# Fitting a minibinder to ribosomal protein bL12

A protein surface that mixes oily side chains with lysines poses an awkward chemical problem. Nonpolar groups gain from being buried, while charged groups pay a price for losing their water, and a binder has to accommodate both at once. The target here, large ribosomal subunit protein bL12 from Azobacteroides pseudotrichonymphae genomovar. CFP2, presented such a surface.

Target sequence: MADLKAFAEQLVNLTIKEVSELTEILKTEYGIELATSSSVATGVSTSVVEVREEKTSFDLILKGVGTNKLAIVKLVKELTGLGLKEAKGIVDNAPAPLKEGITRNEAETLKKSLEEAGAEIDIR

Starting minibinder, 92 residues long: SGLEARLYRLLKKSIDRAKRAKAEFRPSESPEAIAERIAEDAMREMRDIIIDYIRRGNALDAAARREIRQFTKLIYELRRDLREDLEAMAHN

Predicted complex (target, then binder):
């Protein structure tokens, strides 16, 4: 049986949007955008000054990660601003703290996002 | 399910390779070339995983395609982070 033909047929069945995304990513992988287009970033902290009240301090705890670890690693990296290695370490060592000393609203927003990806989150 | 676990293990391998590349980095080397090689190796291994997944009779359904995209995005972030770390090391 020609496994390569079956592989090619399945690839052709991807949606045009998904093929375009995959092709674009693969092409940029050749390093054409060394310094110019890959500056997406690390700029997690939009420091908005809203320190009018004493904060109620809550901690966000990653209790479990489910089966969708790739998505959880991405979210943890975005949430913590850490490098990919550190974010993966947190996911692998769950239960572990994700953020400490945040407001109730912030904790609930982050909990919702992480639970949608399959994580088990505790707010303390 | 089986695809995500294999891609997650490949992510670990790729992170470990990047860590080794940083430890062995010499200022005469190109940070971009090293980072690109790490990413290219990860993407090549992902293709092998996908080929094997299909050969086992699995379809690339929406969940599988989502997992592939998520892995690819993480590898691009690894490439960028590695390149930036090596550039900082090259400049002291």
């Amino acid at each position: 049986m020609a496994d390569l033909k079956a592989f090619a047929e399945q690839l052709v069945n991807l949606t045009i949007k998904e093929v375009s995304e995959l092709t674009e990513i693969l092409k940029t992988e050749y390093g054409i955008e060394l310094a110019t287009s890959s500056s997406v970033a690390t700029g997690v902290s939009t420091s908005v000054v809203e320190v009018r009240e004493e904060k109620t301090s809550f901690d966000l705890i990653l209790k479990g990660v489910g089966t969708n670890k790739l998505a959880i690693v991405k979210l943890v990296k975005e949430l913590t601003g850490l490098g990919l290695k550190e974010a993966k370490g947190i996911v692998d060592n769950a239960p572990a703290p994700l953020k400490e000393g945040i407001t109730r609203n912030e904790a609930e927003t982050l909990k919702k996002s992480l639970e949608e990806a399959g994580a088990e989150i505790d707010i303390r | 399910s089986g695809l995500e676990a294999r891609l997650y293990r490949l992510l670990k391998k790729s992170i470990d390779r990047a860590k080794r590349a940083k430890a062995e980095f010499r200022p005469s080397e190109s940070p971009e070339a090293i980072a690109e090689r790490i990413a290219e190796d990860a993407m090549r291994e992902m293709r092998d995983i996908i080929i094997d997944y299909i050969r086992r009779g699995n379809a690339l359904d929406a969940a599988a395609r989502r997992e592939i995209r998520q892995f690819t995005k993480l590898i691009y972030e690894l490439r960028r982070d590695l390149r930036e770390d090596l550039e900082a090391m090259a400049h002291n």

Every structure and every effect on binding described here was computed, not measured. Each design made one substitution in the template, meaning the best binder so far, which at first was the starting sequence.

Design 1. With T to D at position 72, in helix 3, the binder was predicted to associate with the target less readily than the template. The substitution put a negative charge in place of a small neutral group. Neither version could be placed reliably on the target, so no contact explained the decline.

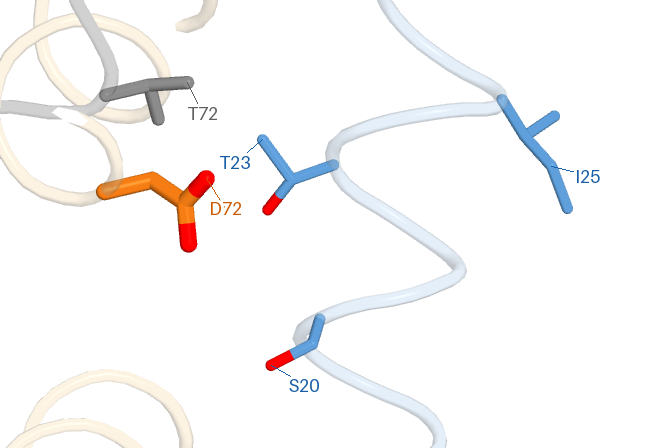
T to D at binder position 72, with the old side chain in gray, the new one in orange, and target S20, T23 and I25 in blue. Throughout, dashed lines are the polar contacts of just the one model drawn; a bond that most other predictions lack is treated as absent in the text.

Design 2. E to W at position 32, in helix 2, produced looser predicted binding. An acid gave way to a large aromatic ring, but the binder's placement remained too uncertain to say what either touched.

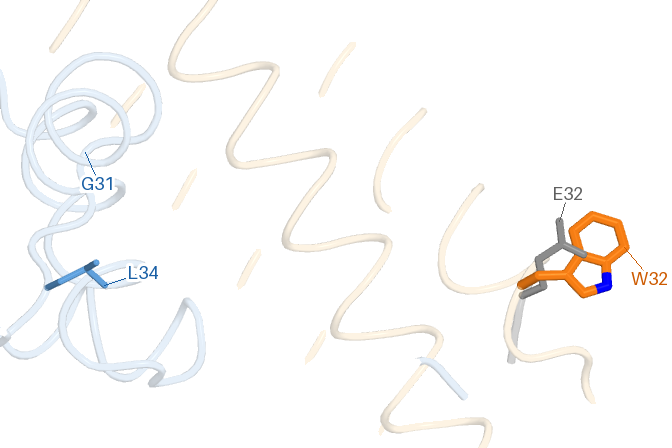
E to W at binder position 32, with target G31 and L34.

Design 3. E to I at position 40, also in helix 2, was unfavorable for modelled binding. An added hydrophobic group generally needs a nonpolar partner to pay off, and there was no trustworthy complex in which to look for one.

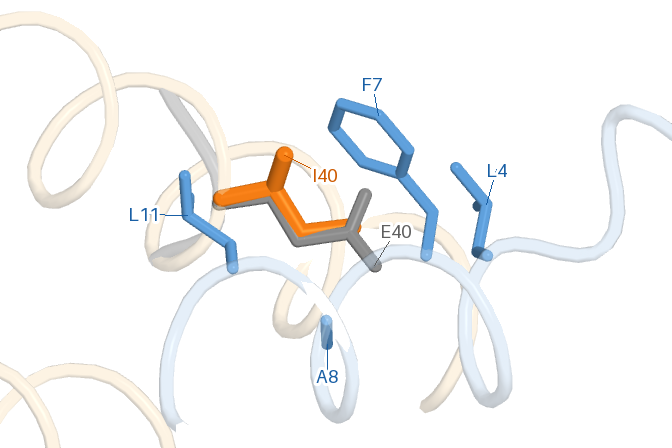
E to I at binder position 40, with the old binder overlaid on the new pose beside target L4, F7, A8 and L11.

Design 4. D to N at position 81, in helix 3, was tried, and predicted binding dropped. Asparagine kept roughly the shape of aspartate while removing its charge. The charge may have mattered, though no dependable contacts supported that reading.

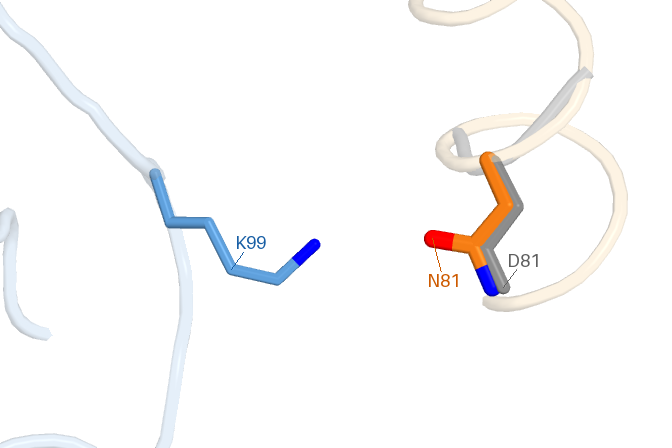
D to N at binder position 81, with the old binder overlaid on the new pose beside target K99.

Design 5. The E to K change at position 77, in helix 3, hurt computed binding. Turning an acid into a base might suit a lysine-rich surface poorly, but the docking was too uncertain to identify a particular repulsion.

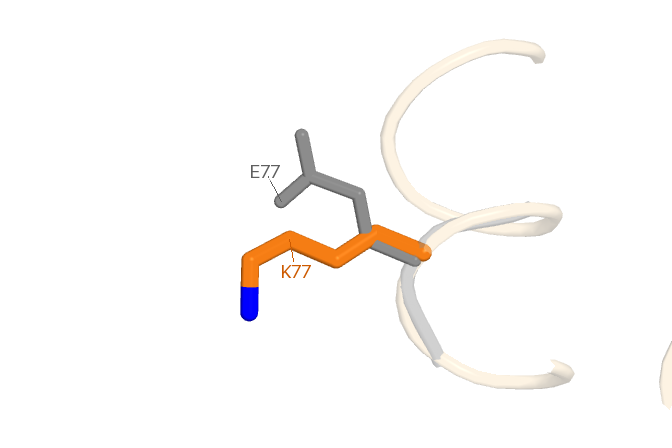
E to K at binder position 77, with the old binder overlaid on the new pose.

Design 6. Under K to R at position 12, in helix 1, the interface was expected to weaken. The positive charge stayed, now spread over a broader, flatter group. With no settled binding mode, the cause was unclear.

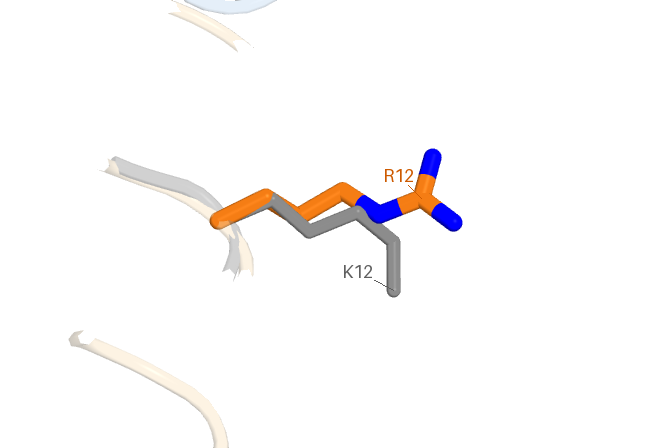
K to R at binder position 12, with the old binder superimposed on the new pose.

Design 7. The variant with I to W at position 15, in helix 1, was predicted to associate less readily. The side chain remained hydrophobic but grew much larger. Crowding was a possible cause, although neither complex was defined well enough to show it.

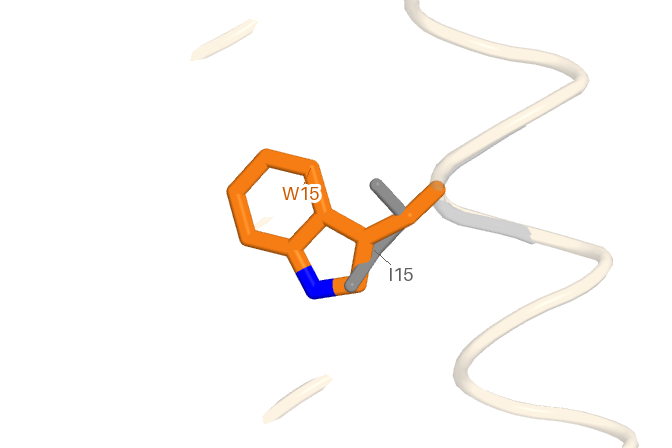
I to W at binder position 15, with the old binder laid over the new pose.

Design 8. L to I at position 11, in helix 1, gave looser binding in the model. Isoleucine has the same atoms as leucine but branches closer to the backbone, which helices tolerate less well. That may have contributed, but the contacts were unresolved.

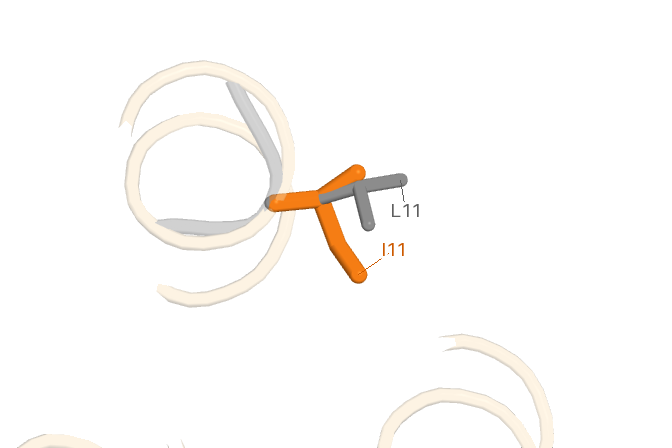
L to I at binder position 11, with the old binder overlaid on the new pose.

Design 9. A to Y at position 39, in helix 2, was computed to be unfavorable for binding. A methyl group became a bulky phenol, and neither had a well-defined target partner to account for the result.

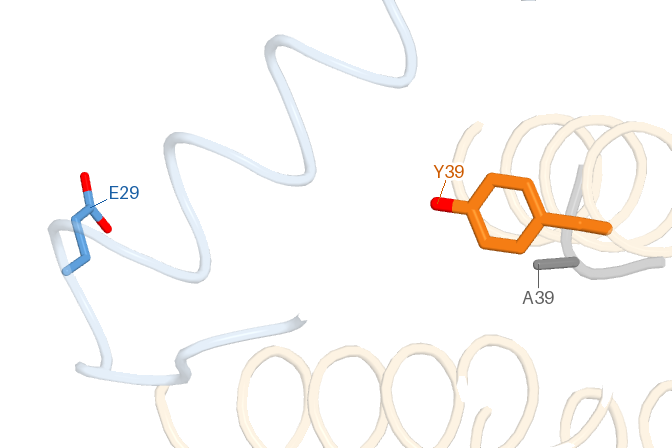
A to Y at binder position 39, with target E29.

Design 10. After E to D at position 4, in helix 1, predicted binding fell. The acid kept its charge and lost one carbon of length. Reach could have mattered, but the binder's orientation was still in doubt.

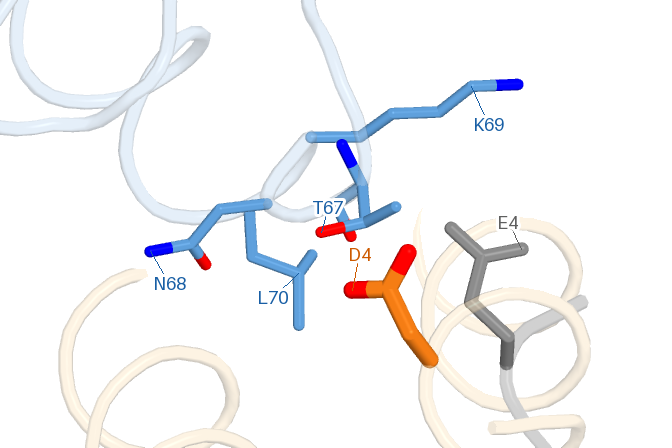
E to D at binder position 4, with target T67, N68, K69 and L70.

Design 11. The D to L change at position 81 hurt modelled binding. Like asparagine earlier, leucine removed the acid from this helix 3 position. The two results suggested that its charge was useful, though neither came with reliable contacts.

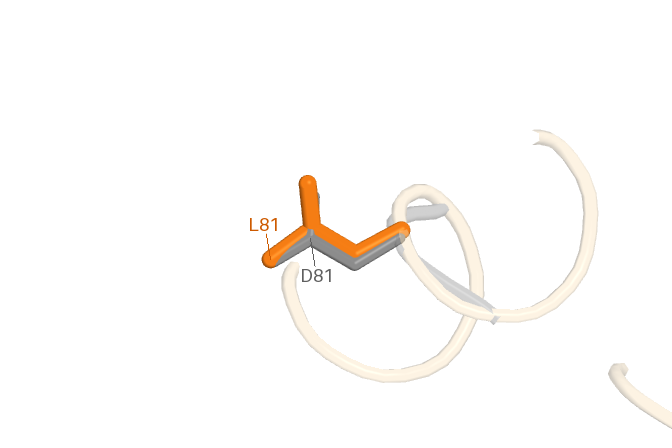
D to L at binder position 81, with the old binder superimposed on the new pose.

Design 12. Under Q to T at position 70, in helix 3, the interface was predicted to become stronger. Where the glutamine version had no clear placement, this binder settled into a credible pose, with its T70 resting against target L70 and K74. A compact, branched side chain probably suited that leucine and the hydrocarbon stem of the lysine better than a flexible amide did. This design became the template.

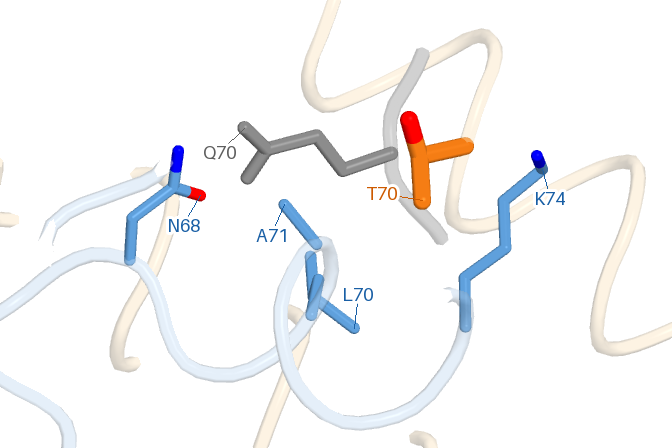
Q to T at binder position 70, with target N68, L70, A71 and K74.

Design 13. With R to F at position 47, in helix 2, the binder was expected to associate less readily than the new template. Its R47 had lain against target L14, and with phenylalanine the pose became uncertain again. A nearby leucine was apparently not enough to make a rigid ring a good replacement for a long, charged chain.

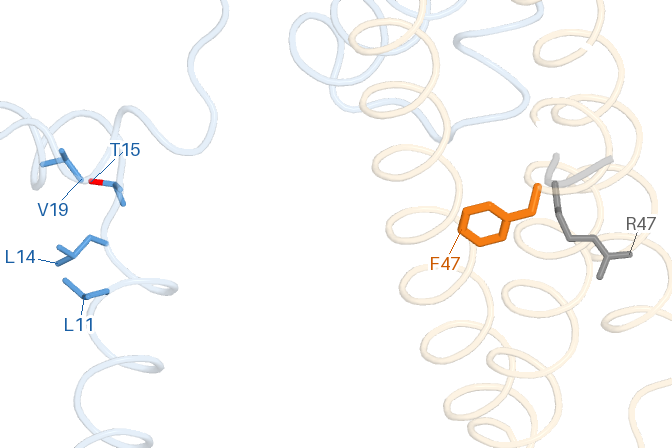
R to F at binder position 47, with target L11, L14, T15 and V19.

Design 14. I to Y at position 15, in helix 1, produced far looser predicted binding. The template's I15 had nestled among target L84, K85 and K88, whereas the tyrosine variant had no dependable placement. Together with the earlier tryptophan, this suggested a space that fitted a medium aliphatic side chain better than a large aromatic one.

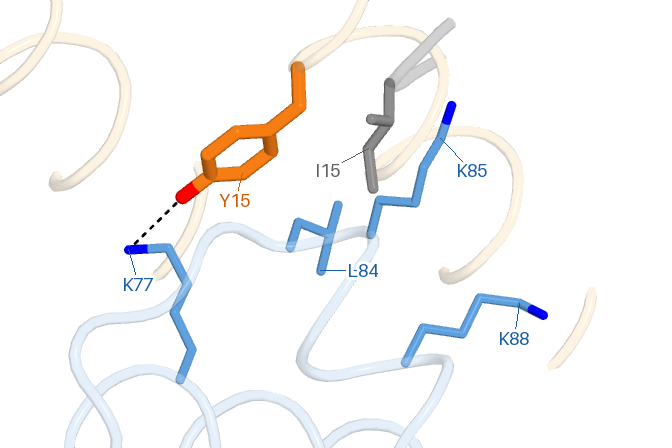
I to Y at binder position 15, with target K77, L84, K85 and K88.

Design 15. D to E at position 81, in helix 3, was strongly favorable for computed binding. The binder's D81 had only grazed target K77 and L84. E81 formed a salt bridge with target K77, sat against G83 and hydrogen-bonded to the backbone of L84. Elsewhere, binder L11 gained a contact with target K88. The extra carbon seemed to bring the acid within reach of its partners, a combination of length and charge that neither asparagine nor leucine had offered on the earlier template. This design, carrying T70 and E81, became the template.

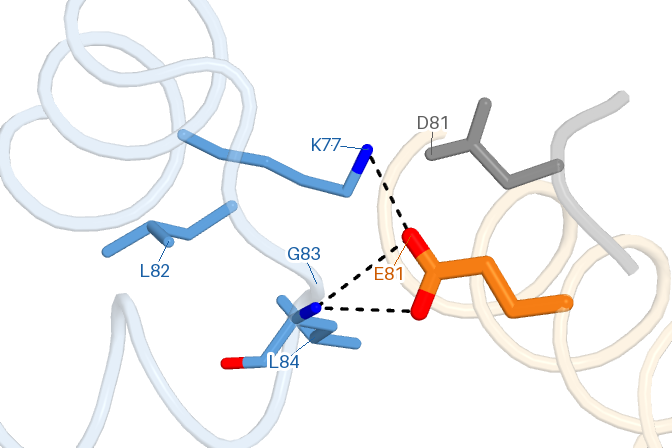
D to E at binder position 81, with target K77, L82, G83 and L84.

Design 16. L to V at position 11, in helix 1, was tried, and predicted binding dropped sharply. Binder L11 had leaned on target K88, while the valine variant lost its well-defined pose. Valine is shorter than leucine and, like the isoleucine tried here before, branches next to the backbone. Both results pointed to a preference for leucine's shape that hydrophobicity alone could not satisfy.

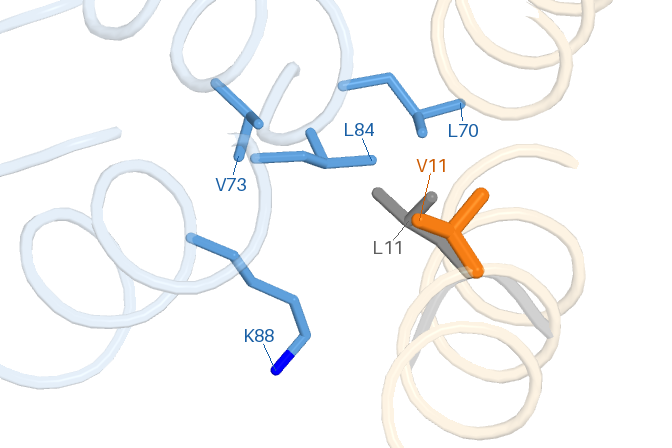
L to V at binder position 11, with the variant overlaid on the template's pose beside target L70, V73, L84 and K88.

Design 17. The T to I change at position 70, in helix 3, was about neutral for modelled binding. Isoleucine kept threonine's contacts with target L70 and K74 and added A71, while binder L74 lost touch with target V73. The gain and loss may have cancelled, and the branched shape shared by both residues seemed more important than threonine's hydroxyl. The template kept T70.

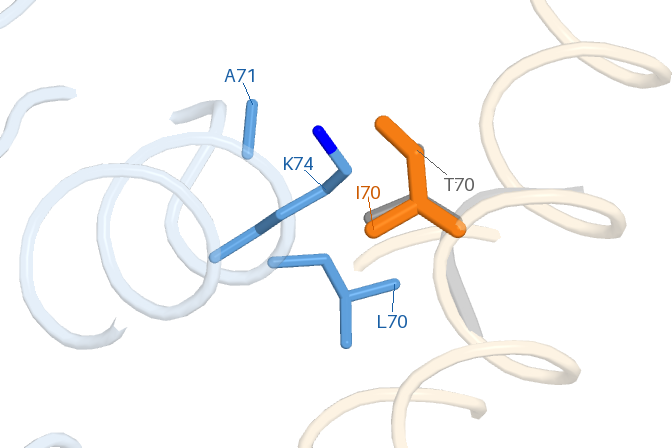
T to I at binder position 70, with target L70, A71 and K74.

Design 18. Under K to E at position 19, in helix 1, the interface was predicted to strengthen. Binder K19 had held a positive charge close to target K85. E19 instead lay along that lysine and formed a salt bridge with it. Turning repulsion into attraction was the likely benefit, even though binder L74 lost its contact with target V73 here too. E19 joined T70 and E81 in the template.

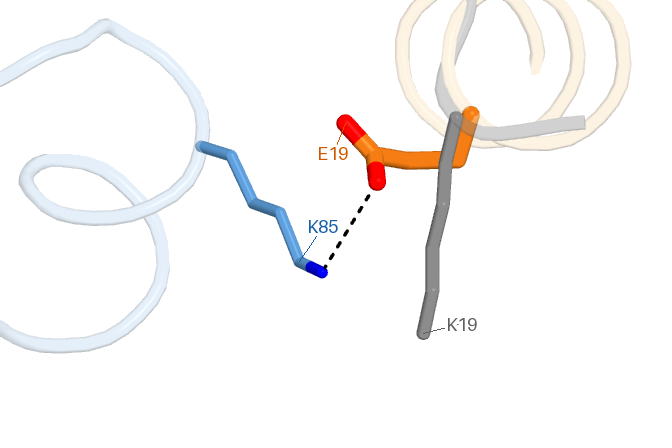
K to E at binder position 19, with target K85.

Design 19. The variant with R to Q at position 80, in helix 3, was predicted to associate about as readily as the template. Binder R80 had been near the like charge of target K77. Q80 made no lasting target contact, while binder K73 came to rest against target K74. Removing a like charge without adding an attraction may have achieved little, and the template kept R80.

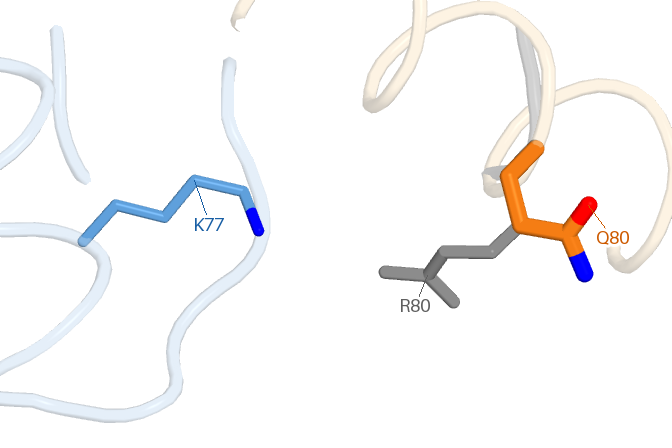
R to Q at binder position 80, with target K77.

The best binder overall was design 18, which combined Q to T at position 70, D to E at position 81 and K to E at position 19. Its interface was modelled with confidence, and its predicted binding was far better than that of the starting sequence.

Final sequence: SGLEARLYRLLKKSIDRAERAKAEFRPSESPEAIAERIAEDAMREMRDIIIDYIRRGNALDAAARREIRTFTKLIYELRRELREDLEAMAHN

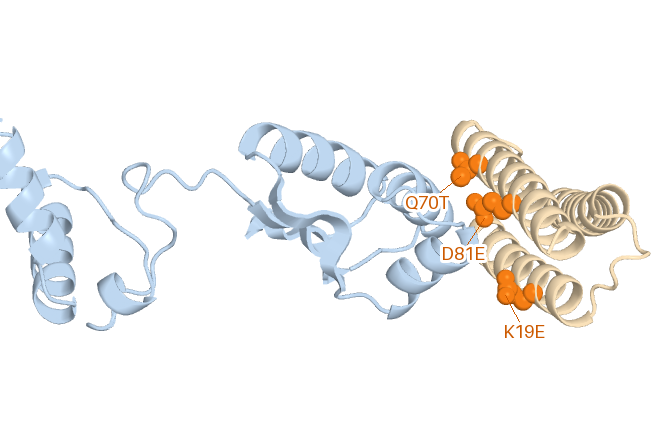
The whole final complex, with the target in pale blue, the binder in pale orange and the side chains that differ from the start as orange spheres.

For this target, the predictions favored a nonpolar center supplied by binder helices 1 and 3. Binder L7, Y8, T70 and F71 gathered around target L70, while binder I15, L74 and L78 covered target L84. Binder Y8 also hydrogen-bonded to target D92, and binder K12 lay against target K88. Among the residues tried, position 70 did best with a compact, branched threonine or isoleucine, position 15 with isoleucine, and position 11 with leucine, although L11 was not among the final contacts.

Around that center, the predictions favored glutamates long enough to reach lysines or the target's backbone. Binder E19 paired with target K85, and binder E77 and E81 with target K77. Backbone hydrogen bonds ran from binder E4 to target K69 and L70, and from binder E81 to target L84. The models argued against shortening the acids at binder positions 4 and 81, neutralizing 81, or placing lysine at 19 or 77. They also disfavored arginine at 12, large aromatics at 15 and branching next to the backbone at 11.